A nanobody against an archaeal elongation factor 1-beta

The starting design is a 125-residue nanobody with no settled place on its target: modelling finds no convincing way for the two to sit together. The target is elongation factor 1-beta from Candidatus Pacearchaeota, possibly a single domain of the protein. All structures and binding effects described here are computed, and none is measured.

Target sequence: MIIAQLKVMPSSPEDDLTKIESNVTKKLEELEAKLHKNERQPIAFGLNALIFTILWPDKRSLDIVEEEIAKIDNVQSAEIIDARRAVG

Starting nanobody sequence: QVQLVESGGGVVQTGDSLMLSCTVSGHISRTDPMGWFRQTPRKQREFVAAIVGAKGIEIYGNSVKGRFTVSRDNAKNMVYLRMNSLKPEDTAVYFCAVQRIRIIGGRTIPLYDYWGQGTQVTVSS

A model of the two together, with the target as the first chain:
């Protein structure tokens, strides 16, 4: 298993962060990722990045996560910013 | 010292286009967020647009999405706001802003903000 951090940038500081978090969580479940936690990271000008920590199978590419999450409404970008091997 | 001077404001008609410019003087990083806000006399300052991150990700307020475009010219140290399909509701003083940041371990740490003096845009019916 890989522990990965997914950084999601909303399209606007006016967007409903709770709605975006819900939609991303649903998509992660559909992709069979296990959500460990999510958090909000202030960036600038009232904009927050959303950081999702997930467990992911070693043999599957993380590219599919970035691609599918980026298609979600009100998501400007999705990027895996850290990935490391997990034990347990 | 960072100084920001906006220009390009004026009086236009509904449906017109206008481009605002912001000249940035002083030392800033190409990764420092740069953006535009606007203010009317009785409302809080409203976010309009920003360019963030090293890849230059463009972020827009919902009321201007699809009509306004933010851009920057690093060689000229300038930030622009192109405003299309202007409405009376866009009437405001427009401010340019730069936020100094530091990136540590992939995390963005905000340091402090710089603001321009503002330029008036008036959109008549």
């Amino acid at each position: 298993m890989i522990i990965a951090q997914l950084k999601v940038m909303p399209s606007s500081p006016e967007d409903d962060l709770t709605k975006i978090e819900s939609n991303v969580t649903k998509k992660l479940e559909e992709l069979e990722a296990k959500l460990h936690k999510n958090e909000r990271q202030p960036i600038a000008f009232g904009l927050n990045a959303l950081i999702f920590t997930i467990l992911w199978p070693d043999k599957r590419s993380l590219d599919i996560v970035e691609e599918e999450i980026a298609k979600i409404d009100n998501v400007q970008s999705a990027e895996i910013i850290d990935a490391r091997r997990a034990v347990g | 010292q960072v100084q920001l001077v906006e220009s390009g404001g004026g009086v236009v008609q509904t449906g017109d286009s206008l481009m605002l410019s912001c000249t940035v003087s002083g030392h800033i990083s190409r990764t420092d967020p740069m953006g535009w806000f606007r203010q009317t006399p009785r409302k809080q300052r409203e976010f309009v647009a920003a360019i963030v991150g090293a890849k230059g990700i463009e972020i827009y307020g919902n009321s201007v999405k699809g009509r306004f475009t933010v851009s920057r010219d690093n060689a000229k140290n300038m930030v622009y706001l192109r405003m299309n399909s202007l409405k009376p509701e866009d009437t405001a003083v427009y401010f340019c802003a730069v936020q100094r940041i530091r990136i540590i371990g992939g995390r963005t740490i905000p340091l402090y903000d710089y603001w321009g003096q503002g330029t008036q845009v008036t959109v008549s019916s």

Residues are numbered sequentially along each chain, without an antibody numbering scheme. Substitutions are always in the nanobody, and each design is built on and compared with the parent, meaning the best design up to that point.

E58Y, in CDR2, leaves predicted binding about where it was. It exchanges an acidic side chain for an aromatic one, which in general offers more surface for packing. Neither version settles on the target, however, so there are no contacts to compare, and the starting design remains the parent.

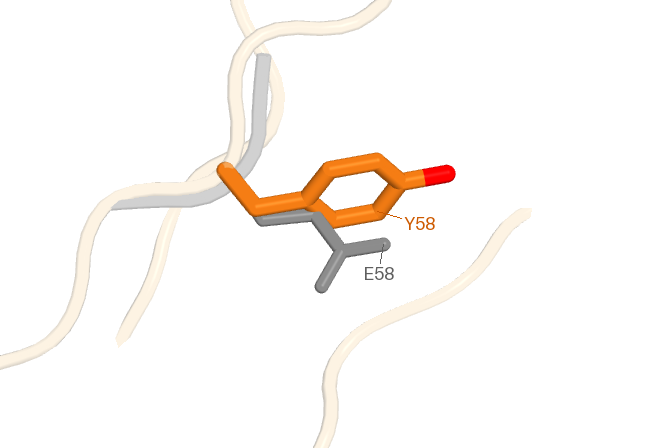
E58Y with the old binder laid onto the new pose, the old side chain in gray and the new in orange; target residues, blue in these close-ups, are too distant to be drawn here. Throughout, dashed lines are the polar contacts of just the one model drawn; some don't hold up in repeat predictions, and the text doesn't count them.

V52F + Q99H, in CDR2 and CDR3 respectively, is a better predicted binder. The nanobody now takes up a defined position. Its F52 packs against M9, I43, A44, F45 and L47 of the target, a nonpolar patch formed by strand residues and the loop that carries F45. Its H99 lies against A44 and F45 in the same patch. A phenyl ring can cover more of such a surface than valine, and histidine offers a flat face that glutamine largely lacks, so better burial of the patch is a plausible explanation. Since the substitutions arrive together, neither can be given the credit alone. This design becomes the parent.

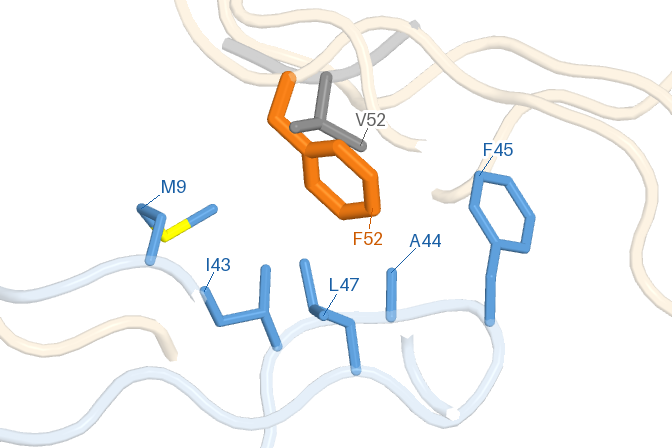
V52F, shown with target residues M9, I43, A44, F45 and L47.

R107Y, in CDR3, brings no appreciable change in predicted binding. The parent's arginine forms a salt bridge with the target's E39. Tyrosine gives up the charge pairing but hydrogen-bonds to E39 and Q5 and rests against Q41, all on the target's strands. The exchange appears to be roughly even, suggesting that this polar surface accepts more than one kind of long, hydrogen-bonding side chain. R107 stays.

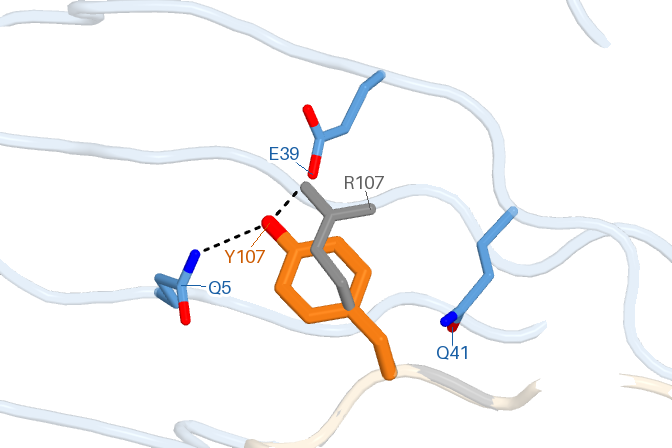
R107Y, shown with target residues Q5, E39 and Q41.

With I59V + R107T, the result is a predicted loss. In the parent, I59 of CDR2 packs against the target's L47 and Q76, while R107 reaches its E39. Both replacements are shorter, and the variant has no reliable placement on the target. Valine may leave a gap in the packing, and threonine may fall short of a partner that arginine and tyrosine both reach. The two effects cannot be separated, and the pair is discarded.

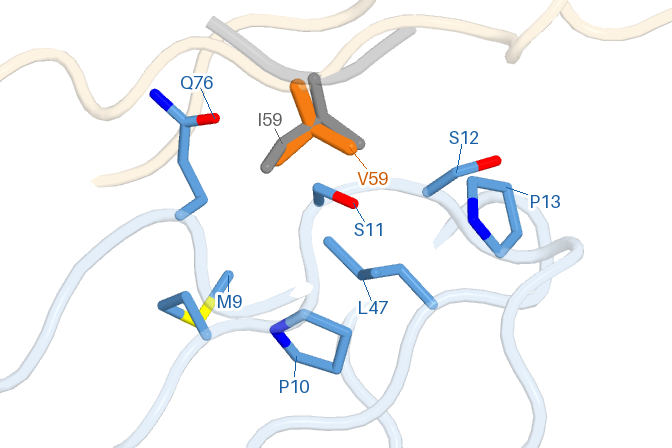
I59V, shown with target residues including S11, L47 and Q76.

F52Y + G106Y is predicted to bind about as well as the parent. The added hydroxyl at nanobody position 52 hydrogen-bonds to the target's K7, and the ring now packs against K7, M9 and I43, no longer meeting A44, F45 or L47. In CDR3, G106 only grazes the target's Q41, whereas Y106 packs against Q5 and I81 and forms a backbone hydrogen bond with Q41. The new contacts may simply offset the nonpolar packing given up, although neither substitution is tested alone. The parent is kept.

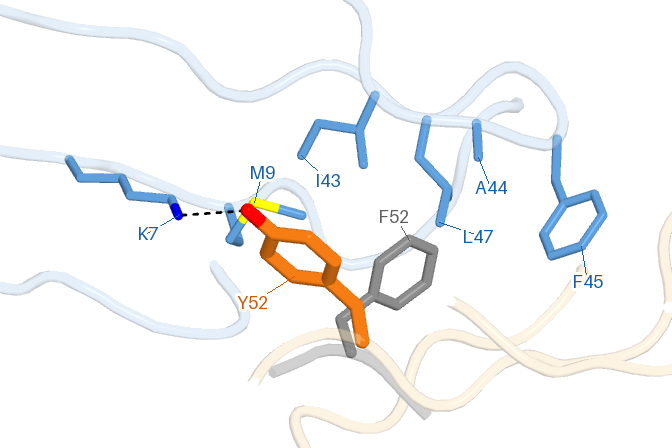
F52Y, shown with target residues K7, M9, I43, A44, F45 and L47.

P33A, in CDR1, is predicted to diminish binding. The proline packs against the target's A44 and F45, the same residues that the nanobody's F52 and H99 cover, and with alanine the model no longer settles on a binding position. Proline supplies a compact nonpolar ring and also restricts its own backbone. Alanine has less surface and more freedom, and either difference could account for the result. The proline is retained.

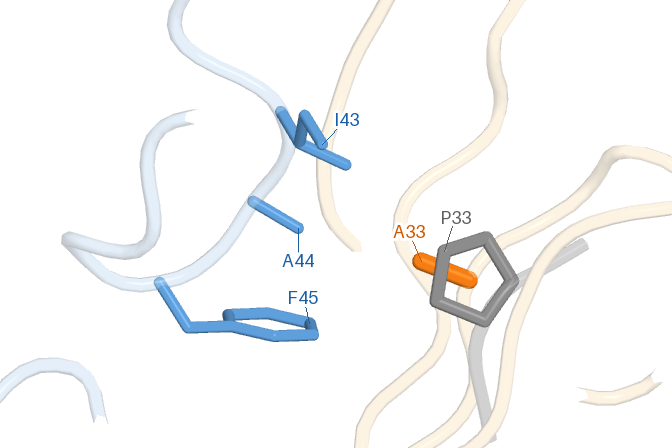
P33A, shown with target residues I43, A44 and F45.

A large predicted loss follows from P33E + P110A. Besides the packing of P33 on the target's A44 and F45, the parent has a glancing contact between P110 of CDR3 and the target's P42 and I43. The variant cannot be placed with confidence. A carboxylate is costly to bury against a nonpolar surface, and removing two prolines may loosen both loops. The share due to each substitution is unknown, and neither is kept.

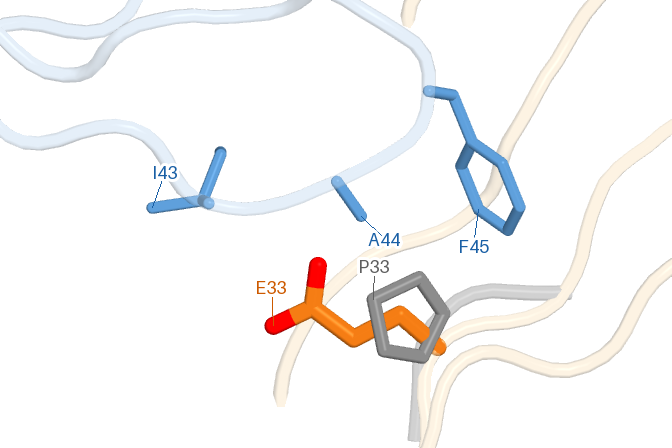
P33E, shown with target residues I43, A44 and F45.

I57S + E58Q, a pair of neighbors in CDR2, makes a poorer predicted binder. The parent's I57 lightly touches M9, Q76 and S77 of the target, and E58 forms a backbone hydrogen bond with Q76. The variant has no well-defined binding position. Glutamine could in principle make the same backbone bond, which casts some suspicion on the loss of the branched isoleucine, but the comparison does not isolate it. Both parent residues remain.

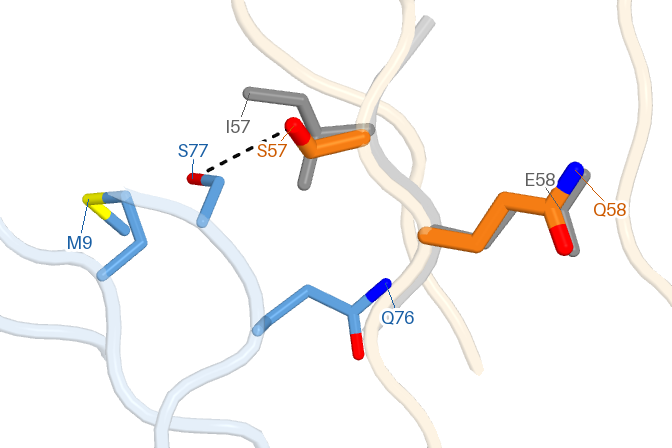
I57S + E58Q, shown with target residues M9, Q76 and S77.

P33Y is predicted to destabilize the complex. Tyrosine might seem a natural partner for the target's F45, yet the proline's packing on A44 and F45 gives way to an uncertain placement of the whole nanobody. With small, acidic and aromatic replacements all appearing in poorer designs, the likely requirement is proline's particular shape or its hold on the CDR1 backbone. The parent is unchanged.

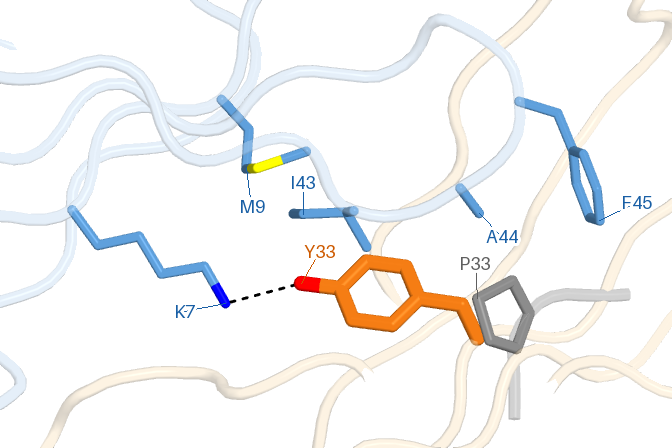
P33Y, shown with target residues K7, M9, I43, A44 and F45.

G106E registers as a predicted loss. The glycine makes only a faint contact with the target's Q41, yet with glutamate the nanobody has no dependable position. Bulk alone is an unlikely cause, since tyrosine is accommodated here alongside F52Y. The negative charge may be unwelcome on a face of the target that already carries E39 and E79, though no contact demonstrates this. G106 stays.

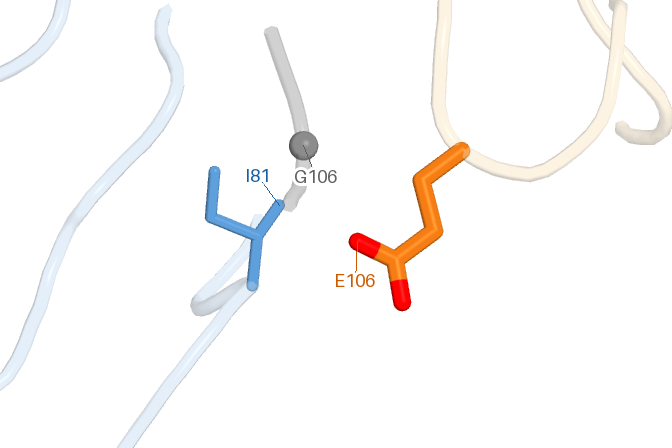
G106E with the variant laid onto the earlier design's pose, shown with target residue I81.

G105L has essentially no effect on predicted binding. This CDR3 glycine has no steady partner on the target, and leucine merely brushes the target's I81. Elsewhere, the nanobody's F52 loses its packing against the target's A44. A nonpolar side chain presumably earns little when so little of it meets the target, and the substitution is not carried forward.

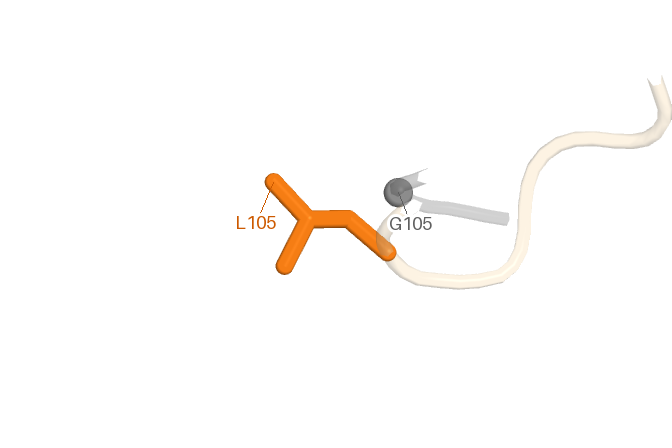
G105L, with no target residue close enough to be drawn.

E58N is likewise neutral in the prediction. Glutamate and asparagine make the same backbone hydrogen bond with the target's Q76, so the side chain can shorten and lose its charge without disturbing that contact. This fits a CDR2 position that contributes mainly through its main chain. The parent keeps E58.

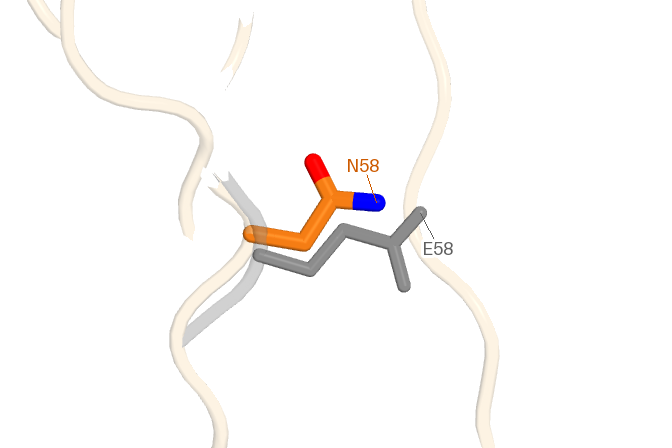
E58N, with no target residue close enough to be drawn.

I101V, in CDR3, is predicted to boost binding. The isoleucine only just touches the target's I43, and valine has no steady target contact at all. The new interactions appear farther along the loop: the nanobody's G106 backbone and its T108 both hydrogen-bond to the target's K7, and its P110 now packs properly against I43. Removing one methylene group apparently lets CDR3 settle more closely on the strands, so the benefit seems to be indirect. This design, carrying V52F + Q99H + I101V, becomes the parent.

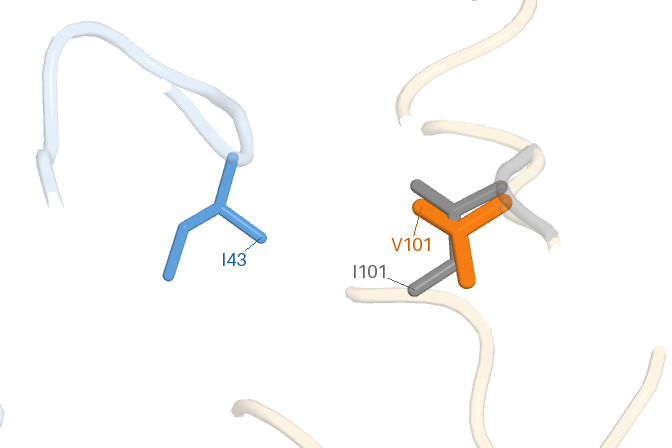
I101V, shown with target residue I43.

P33A, made on this new parent, is a much poorer predicted binder. As before, the proline packs against the target's A44 and F45, and the alanine variant has no trustworthy placement. The improved CDR3 contacts evidently do not compensate. Seeing the same direction of effect in two backgrounds strengthens the case for P33, which is retained.

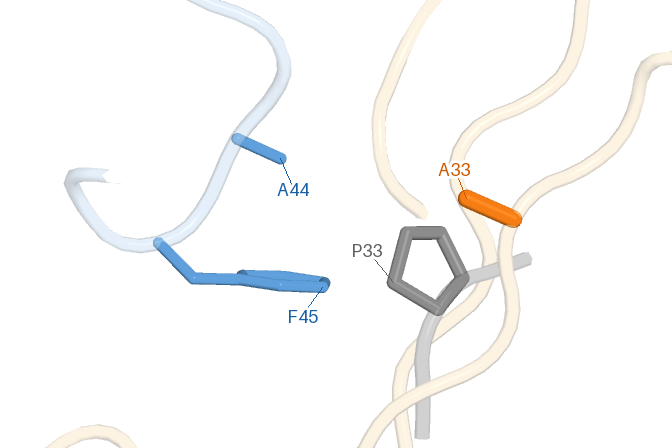
P33A, shown with target residues A44 and F45.

A97P, at the base of CDR3, is predicted to destabilize the complex severely. The alanine packs against the target's F45, and with proline the nanobody loses its defined position. Proline has no backbone NH and fits poorly within a strand, so it may distort the point from which CDR3 emerges, along with the surface that receives F45. It is not kept.

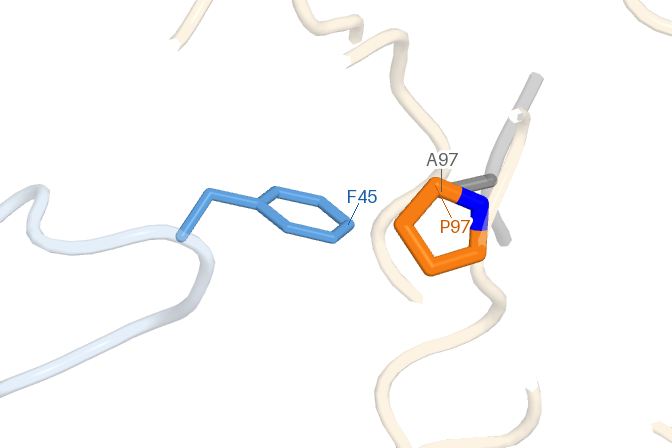
A97P, shown with target residue F45.

For A97F, the outcome is a predicted loss. The nanobody still docks, and the new ring packs against the target's A44 as well as F45. Its neighbors pay for this: the nanobody's P33 leaves A44 and F45 for I43, and its A50 loses contact with F45. Hydrogen bonds appear from the framework, N62 to the target's S12 and K65 to the backbone of its S11, but they do not rescue the design. The large ring probably takes up room that F45 needs. Together with the proline result, this points to a small residue with an ordinary backbone, and A97 remains.

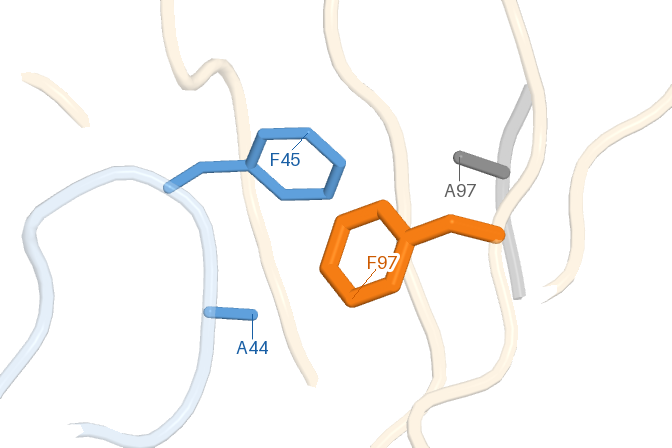
A97F, shown with target residues A44 and F45.

V98I + H99D, both in CDR3, is predicted to diminish binding. The local contacts look unchanged: nanobody residue 98 still grazes the target's F45, and residue 99 still packs against A44 and F45. Farther away, the hydrogen bonds from the nanobody's G106 and T108 to the target's K7 disappear, as does the packing of its I59 on the target's S11. Aspartate is probably a worse cover for a nonpolar patch than histidine, but the larger residue at 98 could also shift the loop. Both substitutions are dropped.

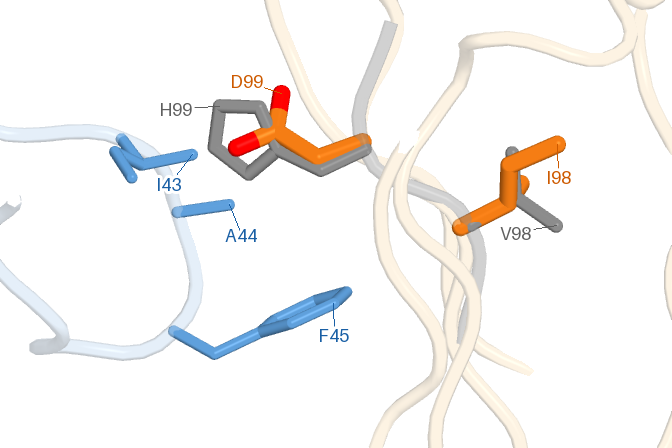
V98I + H99D, shown with target residues I43, A44 and F45.

T31D, in CDR1, gives a large predicted gain. Neither threonine nor aspartate has a steady contact with the target, so the contacts do not explain the result. An effect on the shape of CDR1, two residues from P33, or on the nanobody's charge distribution is conceivable but unproven. The substitution is kept.

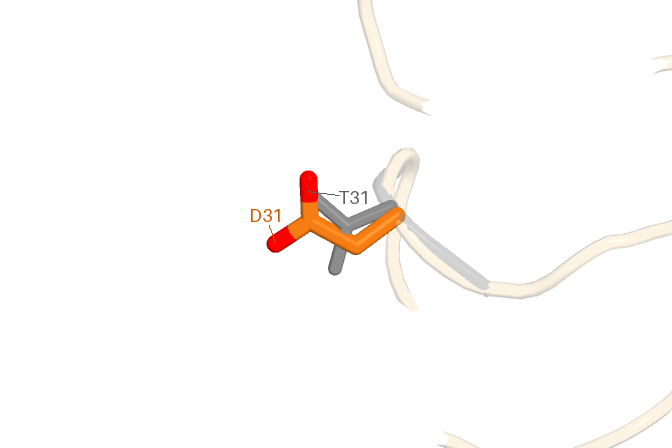
T31D, with no target residue close enough to be drawn.

The best design overall carries T31D + V52F + Q99H + I101V. It is a far better predicted binder than the starting design, although its modelled interface is only moderately certain.

Final nanobody sequence: QVQLVESGGGVVQTGDSLMLSCTVSGHISRDDPMGWFRQTPRKQREFVAAIFGAKGIEIYGNSVKGRFTVSRDNAKNMVYLRMNSLKPEDTAVYFCAVHRVRIIGGRTIPLYDYWGQGTQVTVSS

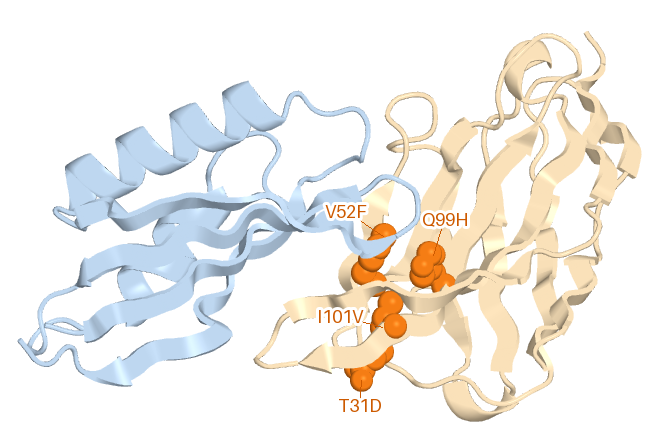
The whole final complex, with the target in pale blue, the nanobody in pale orange and the side chains that differ from the start as orange spheres.

The predictions favor a binder that encloses the target's F45 and covers the adjoining M9, I43, A44 and L47. In this nanobody, P33, F37, F47, A50, F52, A97 and H99 surround F45, and I59 and P110 extend the packing. The preferred combination is proline at 33, a small alanine at 97, and rings at 52 and 99. Away from direct contact, the predictions favor valine at 101 and, for reasons that remain unclear, aspartate at 31.

Around this core, the favored design offers polar partners. The nanobody's G106 backbone and T108 bond to the target's K7, while R107 and K55 form salt bridges with the target's E39 and E79. The nanobody's E58 backbone meets the target's Q76, and its framework residues Y60, N62 and K65 bond to the target loop from S11 to E14, where a like-charge approach between the nanobody's E46 and the target's E14 remains. Nanobody position 107 also accepts tyrosine, and positions 58 and 105 show some latitude. The predictions argue against replacing P33, putting proline or a bulky ring at 97, and placing glutamate at 106. Less directly, because the evidence comes from paired substitutions, they disfavor acidic side chains against the F45 patch and shorter ones at 57, 59 and 107.